# Editing a minibinder against L-dopachrome isomerase

The target is L-dopachrome isomerase from Crepidotus variabilis.

Target sequence: MPLITLITNVQVEDSKGLNLELSKFSSETLGMPHIIISVNVVQSDSLSFAGSFDPAFFLKVESLGDNISPEANVKYTEAYSTFLKDKLSIPNDRGFIFFVDVGKTNIGFKGTTVAVLQEALAKVTEAQGDRSETLIQNRILSR

Starting binder: QTLEDLKKQIKETYKMAEKKPDDPNLQAQYLIALFELGELYIDLAKKQGIEEEEALQDLYNYFQKLAKEHGLQGLGFSEEKVYEIFGN

The predicted pose of the binder on its target:
Amino acid sequence: MPLITLITNVQVEDSKGLNLELSKFSSETLGMPHIIISVNVVQSDSLSFAGSFDPAFFLKVESLGDNISPEANVKYTEAYSTFLKDKLSIPNDRGFIFFVDVGKTNIGFKGTTVAVLQEALAKVTEAQGDRSETLIQNRILSR
Amino acid sequence: QTLEDLKKQIKETYKMAEKKPDDPNLQAQYLIALFELGELYIDLAKKQGIEEEEALQDLYNYFQKLAKEHGLQGLGFSEEKVYEIFGN
Repeated sequence: MPLITLITNVQVEDSKGLNLELSKFSSETLGMPHIIISVNVVQSDSLSFAGSFDPAFFLKVESLGDNISPEANVKYTEAYSTFLKDKLSIPNDRGFIFFVDVGKTNIGFKGTTVAVLQEALAKVTEAQGDRSETLIQNRILSR
Repeated sequence: QTLEDLKKQIKETYKMAEKKPDDPNLQAQYLIALFELGELYIDLAKKQGIEEEEALQDLYNYFQKLAKEHGLQGLGFSEEKVYEIFGN
């Protein structure tokens, strides 16, 4: 359930194009399918870094903690820094990248929490059988 | 978006999941992704005039094929549950 927020003071000619590039890049980098990734790209002339309006970025990666670790975050930082340099010509010392562990009880999706949804889905797979299915799980998964 | 594109995304999801097969929390995230892709597949198939039962059978067969191919039993849907979850 990653959410990627990019704020930059650099002009973005095709913000939707950059958004889709960042989404594909994030899917490959985080090892998560596109369908569960959200990306927001915001151009803001008022973004500063170190008191300067020279090219800068703010990047936040909000994800379940299973995708985020001290070791993985080093690799993610290298990947995203390369992306920002390649796409926007922003040096890697002109912003911070924030990694935020969001617990599965703190993410809402489909009218419930991710924790409740995951529990309901676990009961309907072949590996689980289906002996424990209840009306509550069926109601949560129904369209 | 096409039915072929959705099947490609399903296949890519199983490929990603295969890299971390023993991490139950990551597998649970991939399962949500497959659930969403399955819903989109059935909705699009119905909009294109494919009979619901045919679309559900095709989706089940594709999930079953990929779960077996990648050795990911936890990401396989039972035939009964595909019809309950993704059906009307």

Every structure and binding outcome here comes from computational prediction, and none has been measured.

## Threonine 13 to phenylalanine, glycine 76 to arginine, phenylalanine 77 to tyrosine

What is the net effect of these binder edits, with the starting design as the reference?

Prediction: a large loss in binding. The mutant has no reliable placement on the target. In the reference, binder Thr13 in helix 1 rests on target Pro33, where a ring may not fit. In a binder loop, Gly76 makes a backbone hydrogen bond with target Glu126, which Phe77 only grazes. Replacing flexible glycine could distort that loop.

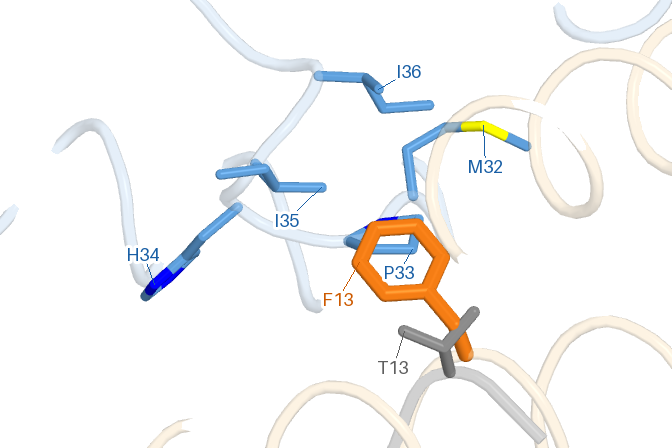
Threonine 13 to phenylalanine, overlaid on the earlier pose near target Pro33, with the old side chain gray, the new one orange and target residues blue. Only one of the repeated predictions is pictured each time, with dashes for its possible hydrogen bonds; some don't hold up in repeat predictions, and the text doesn't count them.

## Lysine 20 to arginine, glutamine 57 to glutamate, glutamate 84 to isoleucine

True or false: these edits cost the binder some binding.

Prediction: false; it gains, and this mutant becomes the reference. Binder Lys20, in a loop, has no lasting contact, whereas arginine hydrogen-bonds to target Asn67 and the backbone of target Leu30 and Gly31. Its several hydrogen-bond donors plausibly explain the gain, though no edit is tested alone. Position 57 stays off the target, and position 84 still only brushes target Asn138.

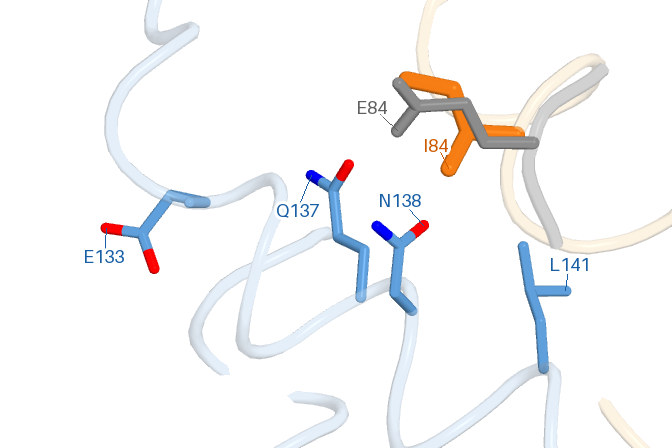
Glutamate 84 to isoleucine, with target Gln137, Asn138 and Leu141.

## Alanine 28 to threonine, phenylalanine 35 to tyrosine

Is there any binding benefit from this pair in helix 2?

Prediction: none; it is a liability. Binder Thr28 adds a hydrogen bond to target Gln118, but binder Ile32 loses its contact there. Binder Tyr35 keeps target Lys110 while trading target Leu121 and Ile140 for Leu141. The added hydroxyl may suit this largely nonpolar patch poorly. The reference stands.

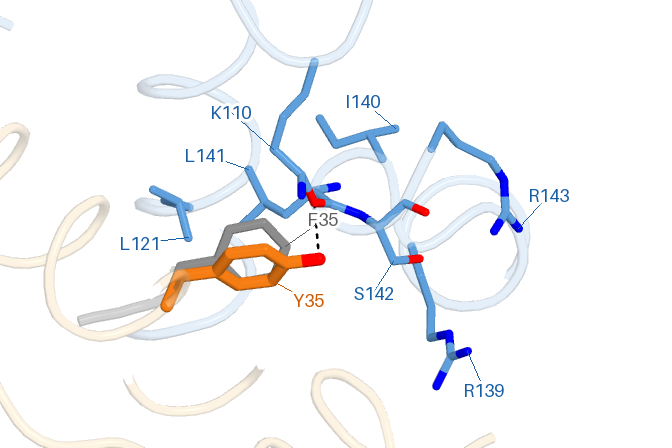
Phenylalanine 35 to tyrosine, with target Lys110, Leu121, Ile140 and Leu141.

## Arginine 20 to tyrosine, aspartate 23 to histidine, isoleucine 32 to lysine, isoleucine 84 to phenylalanine

Which word fits this mutant's binding: stronger or weaker?

Prediction: much weaker, with no trustworthy pose. Binder Ile32 nestles among target Met1, Phe109, Leu117, Gln118 and Leu121, a probably costly place for a charge. Tyrosine is also unlikely to reproduce binder Arg20's hydrogen bonds. Any relief from removing binder Asp23's charge beside target Asp66 is hidden, as is the effect at peripheral position 84.

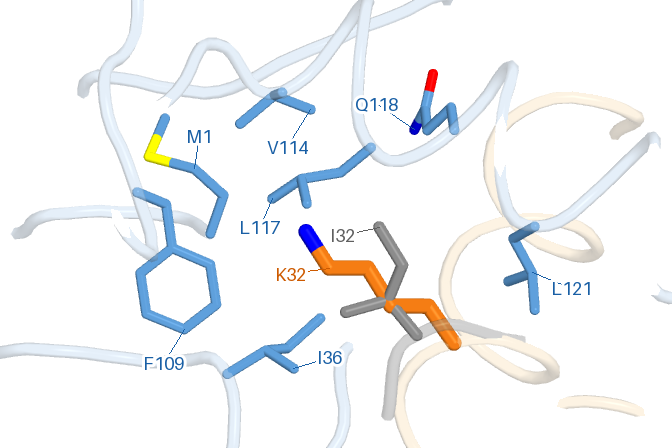
Isoleucine 32 to lysine, with target Met1, Phe109, Leu117 and Leu121.

## Glutamine 9 to glutamate, phenylalanine 35 to tyrosine, serine 78 to glutamine, phenylalanine 86 to leucine

Would these edits be a step backward?

Prediction: yes, binding worsens. The pose shifts, and binder Tyr35 holds none of phenylalanine's contacts. Binder positions 9 and 86 lose their faint touches on target Ile35 and Arg143, although loop residue Gln78 now reaches target Val124 and Gln128. Tyr35 appears in both this setback and an earlier one, making it a suspect.

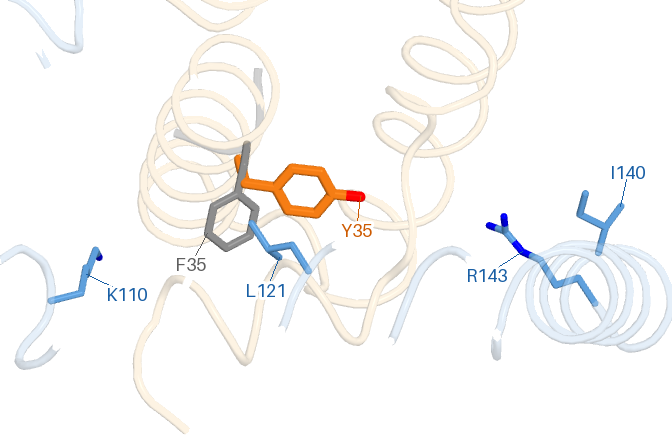
Phenylalanine 35 to tyrosine, with target Lys110, Leu121, Ile140 and Arg143.

## Alanine 28 to lysine, phenylalanine 35 to valine

How does this pair change affinity?

Prediction: it probably raises it, and both edits enter the reference. The contacts do not readily explain why. Binder Lys28 still lies against target Gln118 but approaches the like charge of target Lys104, and Val35 retains only target Leu121. Farther away, binder Glu80 gains contact with target Arg131. Perhaps a smaller side chain at 35 lets the helix seat differently.

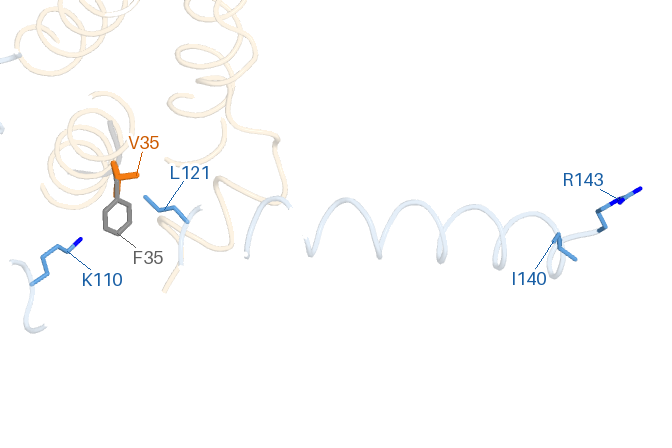
Phenylalanine 35 to valine, with target Lys110, Leu121 and Ile140.

## Glutamine 9 to lysine, lysine 28 to glutamate, glutamine 29 to glycine, glutamate 36 to asparagine

What do these edits do to binding overall?

Prediction: a large net loss. Binder Glu28 forms a salt bridge with target Lys104, but neutral Asn36 gives up the one with target Lys110. Binder Gln29 fits against target Met1, Met32 and Leu64; glycine leaves that space nearly empty and may loosen helix 2. Position 9 remains out of contact. One attractive charge pair evidently cannot rescue the set.

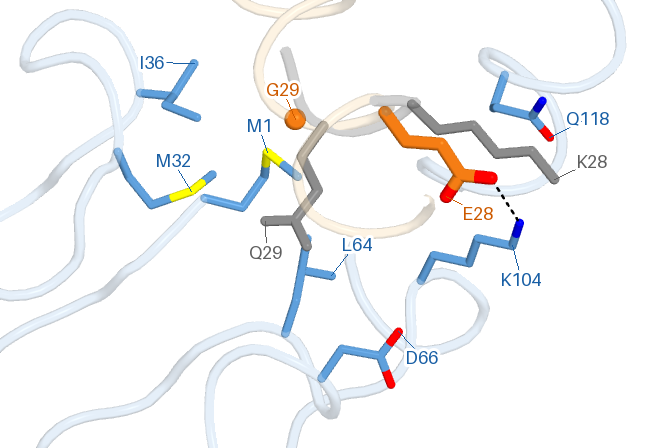
Glutamine 29 to glycine and lysine 28 to glutamate, with target Met1, Met32, Leu64 and Lys104.

## Glutamine 9 to histidine, leucine 26 to glutamine

True or false: some binding is sacrificed here.

Prediction: true, binding is lost. Binder His9 newly touches target His34. Binder Gln26, in helix 2, hydrogen-bonds to the backbone of target Asp66 but gives up leucine's contact with target Asn67. That asparagine also switches its hydrogen bond from binder Arg20 to Gln29. The rearrangement may cost more than the new contacts return.

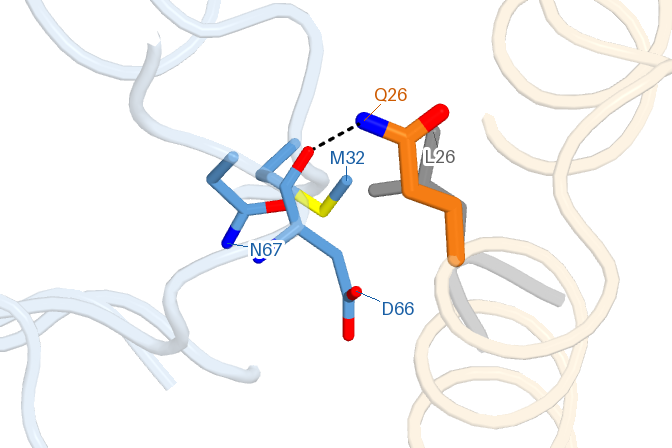
Leucine 26 to glutamine, with target Met32, Asp66 and Asn67.

## Tyrosine 30 to aspartate, glutamate 39 to tryptophan, glutamate 80 to methionine

Does binding benefit from these edits?

Prediction: no, they are a severe liability, and no dependable complex emerges. Binder Tyr30 covers target Met32 and Pro33 and hydrogen-bonds to the backbone of target Gly31, a combination that short, charged aspartate is unlikely to match. The other edits remove salt bridges, from binder Glu39 to target Lys110 and from binder Glu80 to target Arg131.

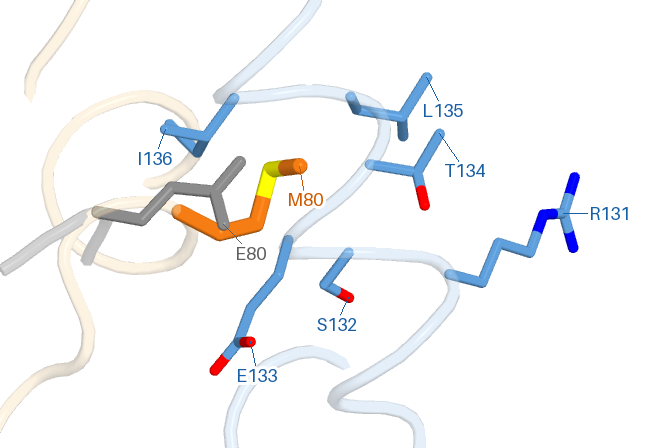
Glutamate 80 to methionine, with target Arg131 through Ile136.

## Leucine 31 to phenylalanine, alanine 33 to leucine, glutamate 39 to arginine, glutamate 80 to aspartate

Stronger or weaker binding for this mutant?

Prediction: far weaker; its position on the target is unresolved. Binder Leu31 meets target Leu121, and binder Ala33 sits against target Pro33 and Ile36, so larger side chains may crowd both sites. Binder Arg39 would face target Lys110 with a like charge. Asp80 keeps its charge but has less reach toward target Arg131.

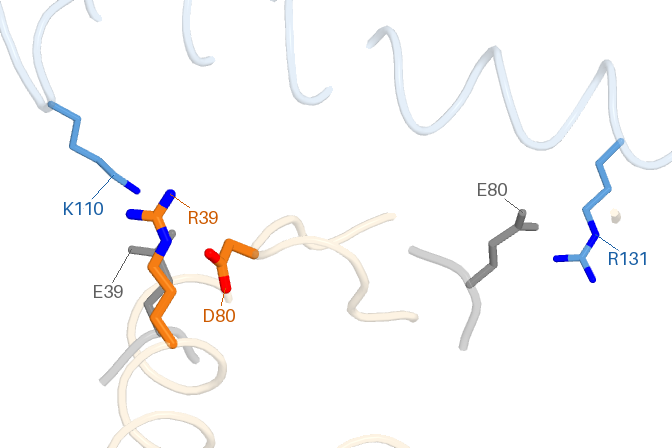
Glutamate 80 to aspartate and glutamate 39 to arginine, overlaid on the earlier pose with target Arg131 and Lys110.

## Methionine 16 to leucine, leucine 26 to lysine, tyrosine 30 to valine, isoleucine 84 to phenylalanine

Does this set move the binder backward?

Prediction: yes, binding worsens sharply. Binder Val30 keeps only target Pro33 of tyrosine's partners. Binder Lys26 leaves target Asp66 and Asn67 for target Met32 and the backbone of Leu30, while binder Arg20 loses its hydrogen bonds, possibly displaced. Binder Leu16 still covers target Met32 and Pro33, and Phe84 still meets target Val124, so the damage more likely lies around 20, 26 and 30.

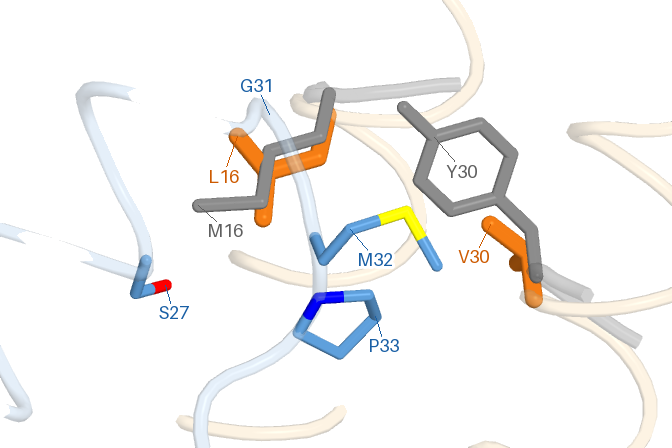
Methionine 16 to leucine and tyrosine 30 to valine, with target Gly31, Met32 and Pro33.

## Aspartate 23 to serine, leucine 31 to alanine, glutamate 57 to lysine

What happens to affinity with these edits?

Prediction: it probably stays about the same, so the reference is kept. Binder Ser23 removes a like charge near target Asp66, while Ala31 withdraws almost entirely from target Leu121. These effects may cancel, or both may be small. Position 57, in helix 3, stays clear of the target with either charge.

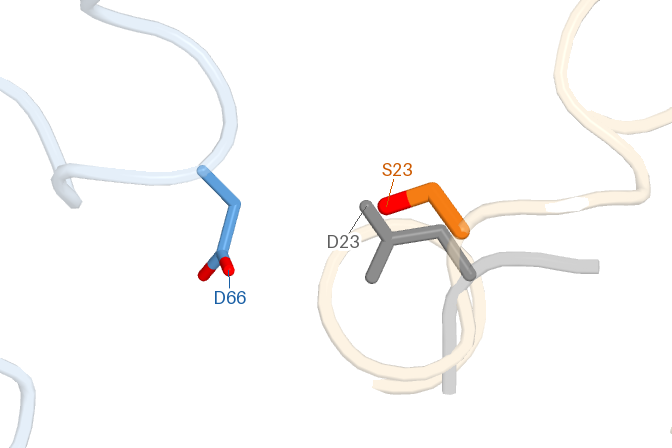
Aspartate 23 to serine, with target Asp66.

## Glutamine 9 to glutamate, leucine 37 to tryptophan, glutamate 53 to aspartate, glutamate 80 to lysine

On balance, how is binding affected?

Prediction: a net gain, making this mutant the reference. Binder Glu9 hydrogen-bonds to target His34, and the broad ring of Trp37 spans target His34 and Ile35, where leucine reaches only Ile35. Binder Glu36 and Leu40 also close on that isoleucine, and binder Asp43 regains a salt bridge with target Arg143 seen in the starting design. Together these seem to outweigh position 80's lost bridge to target Arg131. Position 53 remains outside the interface.

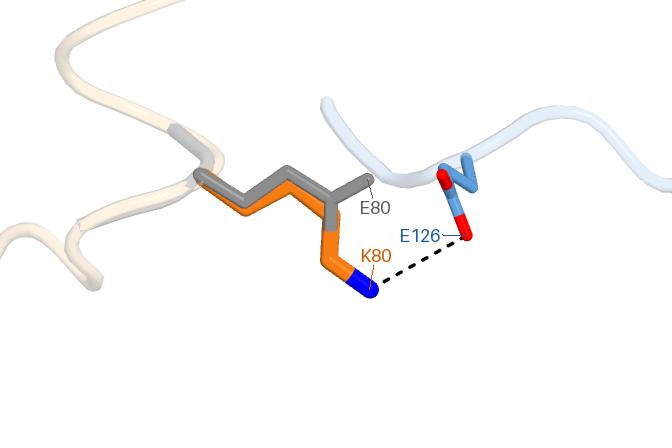
Glutamate 80 to lysine, with the old binder overlaid on the new pose and target Glu126 drawn.

## Arginine 20 to tyrosine, glutamate 39 to alanine, aspartate 43 to tyrosine

True or false: these edits give away binding.

Prediction: true, a great deal, leaving no credible pose. They remove binder Arg20's hydrogen-bonding group and the helix 2 acids that pair with target Lys110 and Arg143. Polar anchors at both ends of the helix disappear together, so their separate costs are unknown.

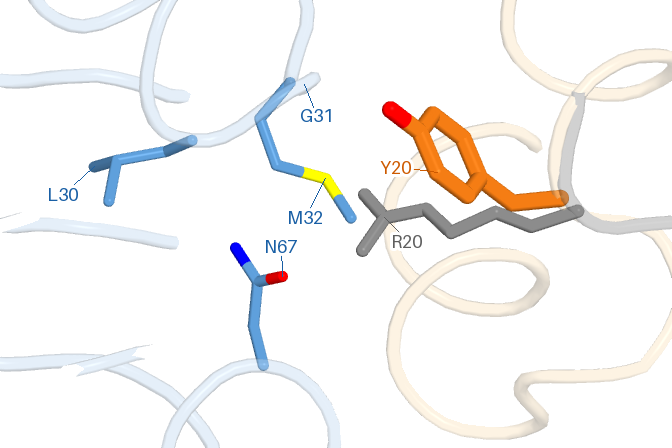
Arginine 20 to tyrosine, overlaid on the earlier pose with target Leu30, Gly31 and Asn67.

## Tyrosine 30 to methionine, alanine 33 to tryptophan

Is any binding gained from this pair?

Prediction: none; it is a heavy liability, and the docking becomes uncertain. Both binder positions face target Pro33. Methionine lacks the hydroxyl to bond with target Gly31, and tryptophan probably overfills alanine's niche beside target Ile36.

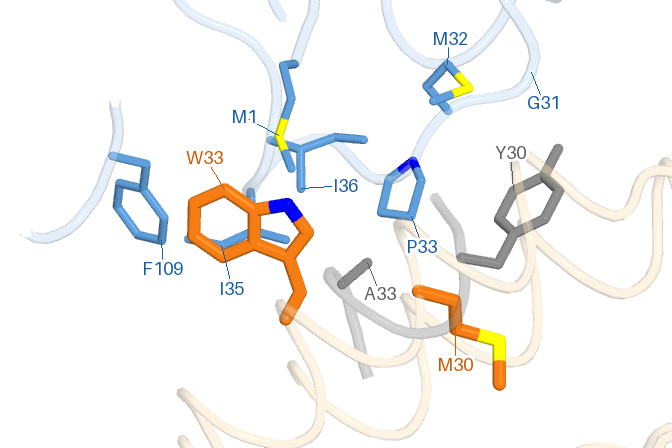
Alanine 33 to tryptophan and tyrosine 30 to methionine, with target Gly31, Met32, Pro33 and Ile36.

## Isoleucine 32 to threonine, isoleucine 85 to glycine

Is this mutant the stronger or the weaker binder?

Prediction: weaker by far. Binder Thr32 keeps target Met1 but loses target Gln118. Gly85, in helix 4, lets go of target Val124, as do binder Lys81 and Ile84, and the pose shifts. Trimming nonpolar side chains on both helices plausibly unseats the binder.

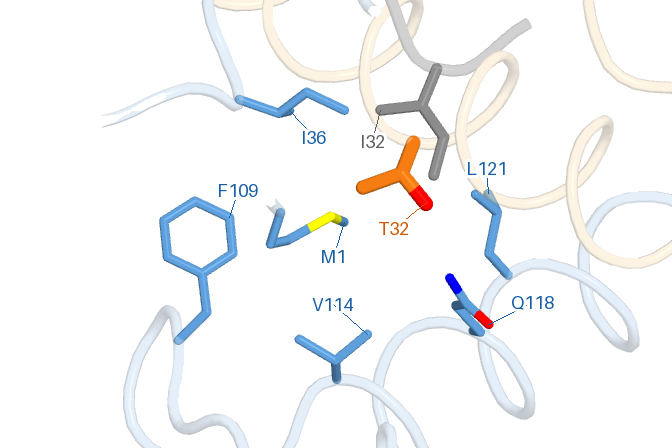
Isoleucine 32 to threonine, with target Met1, Phe109, Gln118 and Leu121.

## Glutamate 39 to lysine, isoleucine 84 to alanine

Would this pair set the binder back?

Prediction: yes, badly, with no convincing bound arrangement. Binder Glu39 lies between target Lys110 and Arg143, so lysine would likely turn attraction into repulsion. Binder Ala84 also offers less surface to target Val124 and may share the blame.

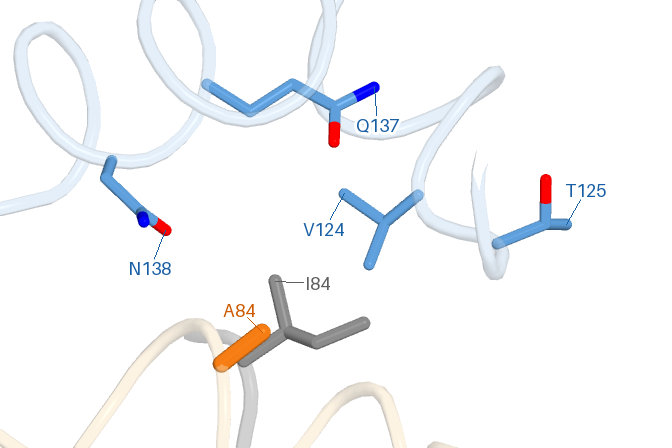
Isoleucine 84 to alanine, overlaid on the earlier pose with target Val124 and Asn138.

## Tryptophan 37 to leucine, aspartate 43 to leucine

Which way does affinity move?

Prediction: probably down. Binder Leu37 keeps target Ile35 but loses His34, and binder Glu36 and Leu40 slip off that isoleucine. Binder Leu43 cannot form the salt bridge with target Arg143. A new bridge from binder Lys80 to target Glu133 apparently fails to compensate.

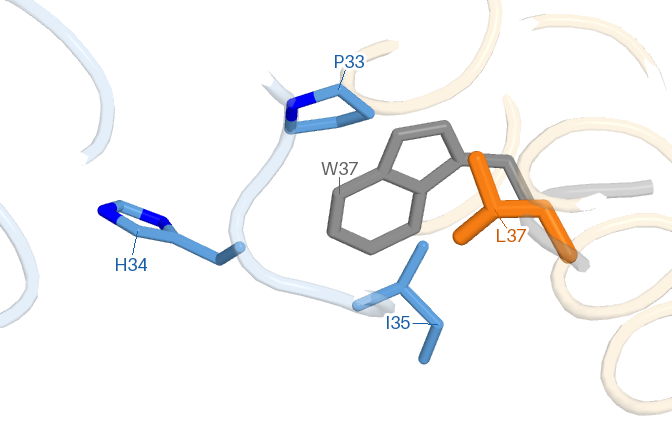
Tryptophan 37 to leucine, with target Pro33, His34 and Ile35.

## What the predictions favor

The best design is the mutant that introduces Trp37, predicted to bind far better than the start through a confidently modelled interface. It carries the new binder residues Glu9, Arg20, Lys28, Val35, Trp37, Asp53, Glu57, Lys80 and Ile84.

Final binder: QTLEDLKKEIKETYKMAEKRPDDPNLQKQYLIALVEWGELYIDLAKKQGIEEDEALEDLYNYFQKLAKEHGLQGLGFSEKKVYIIFGN

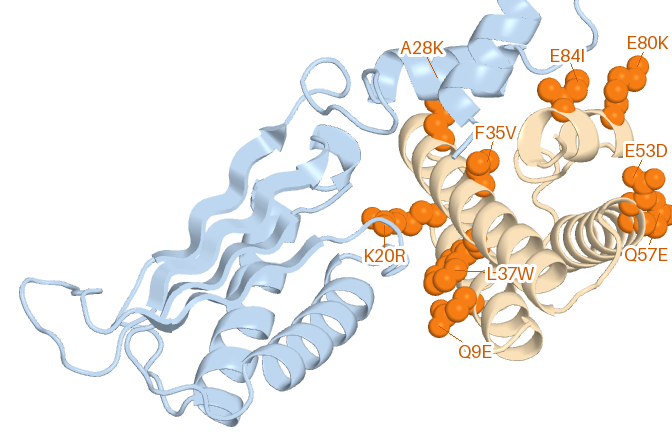
The final complex, with the target pale blue, the binder pale orange and side chains that differ from the start as orange spheres.

Because edits come in groups, each preference is an inference. Binder helix 2 carries most of the interface. Along target Gly31 to Ile36, the predictions favor binder Tyr30 for its ring and hydroxyl, small Ala33 and broad Trp37, supported by Glu9, Thr13 and Met16 from helix 1. Beside these, they favor binder Arg20 donating hydrogen bonds to the target backbone and Asn67, with binder Leu26 and Gln29 left in place.

They also favor nonpolar binder side chains elsewhere: Ile32 against target Met1, compact Val35 against target Leu121, and Ile84 and Ile85 against target Val124. Acids at binder positions 36, 39 and 43 suit target Lys110 and Arg143.

The changes to avoid, on these predictions, are neutral or positive replacements for those acids, bulk at binder position 33, polarity at 32, tyrosine at 35, glycine at 29 or 85, and loss of Arg20 or Tyr30.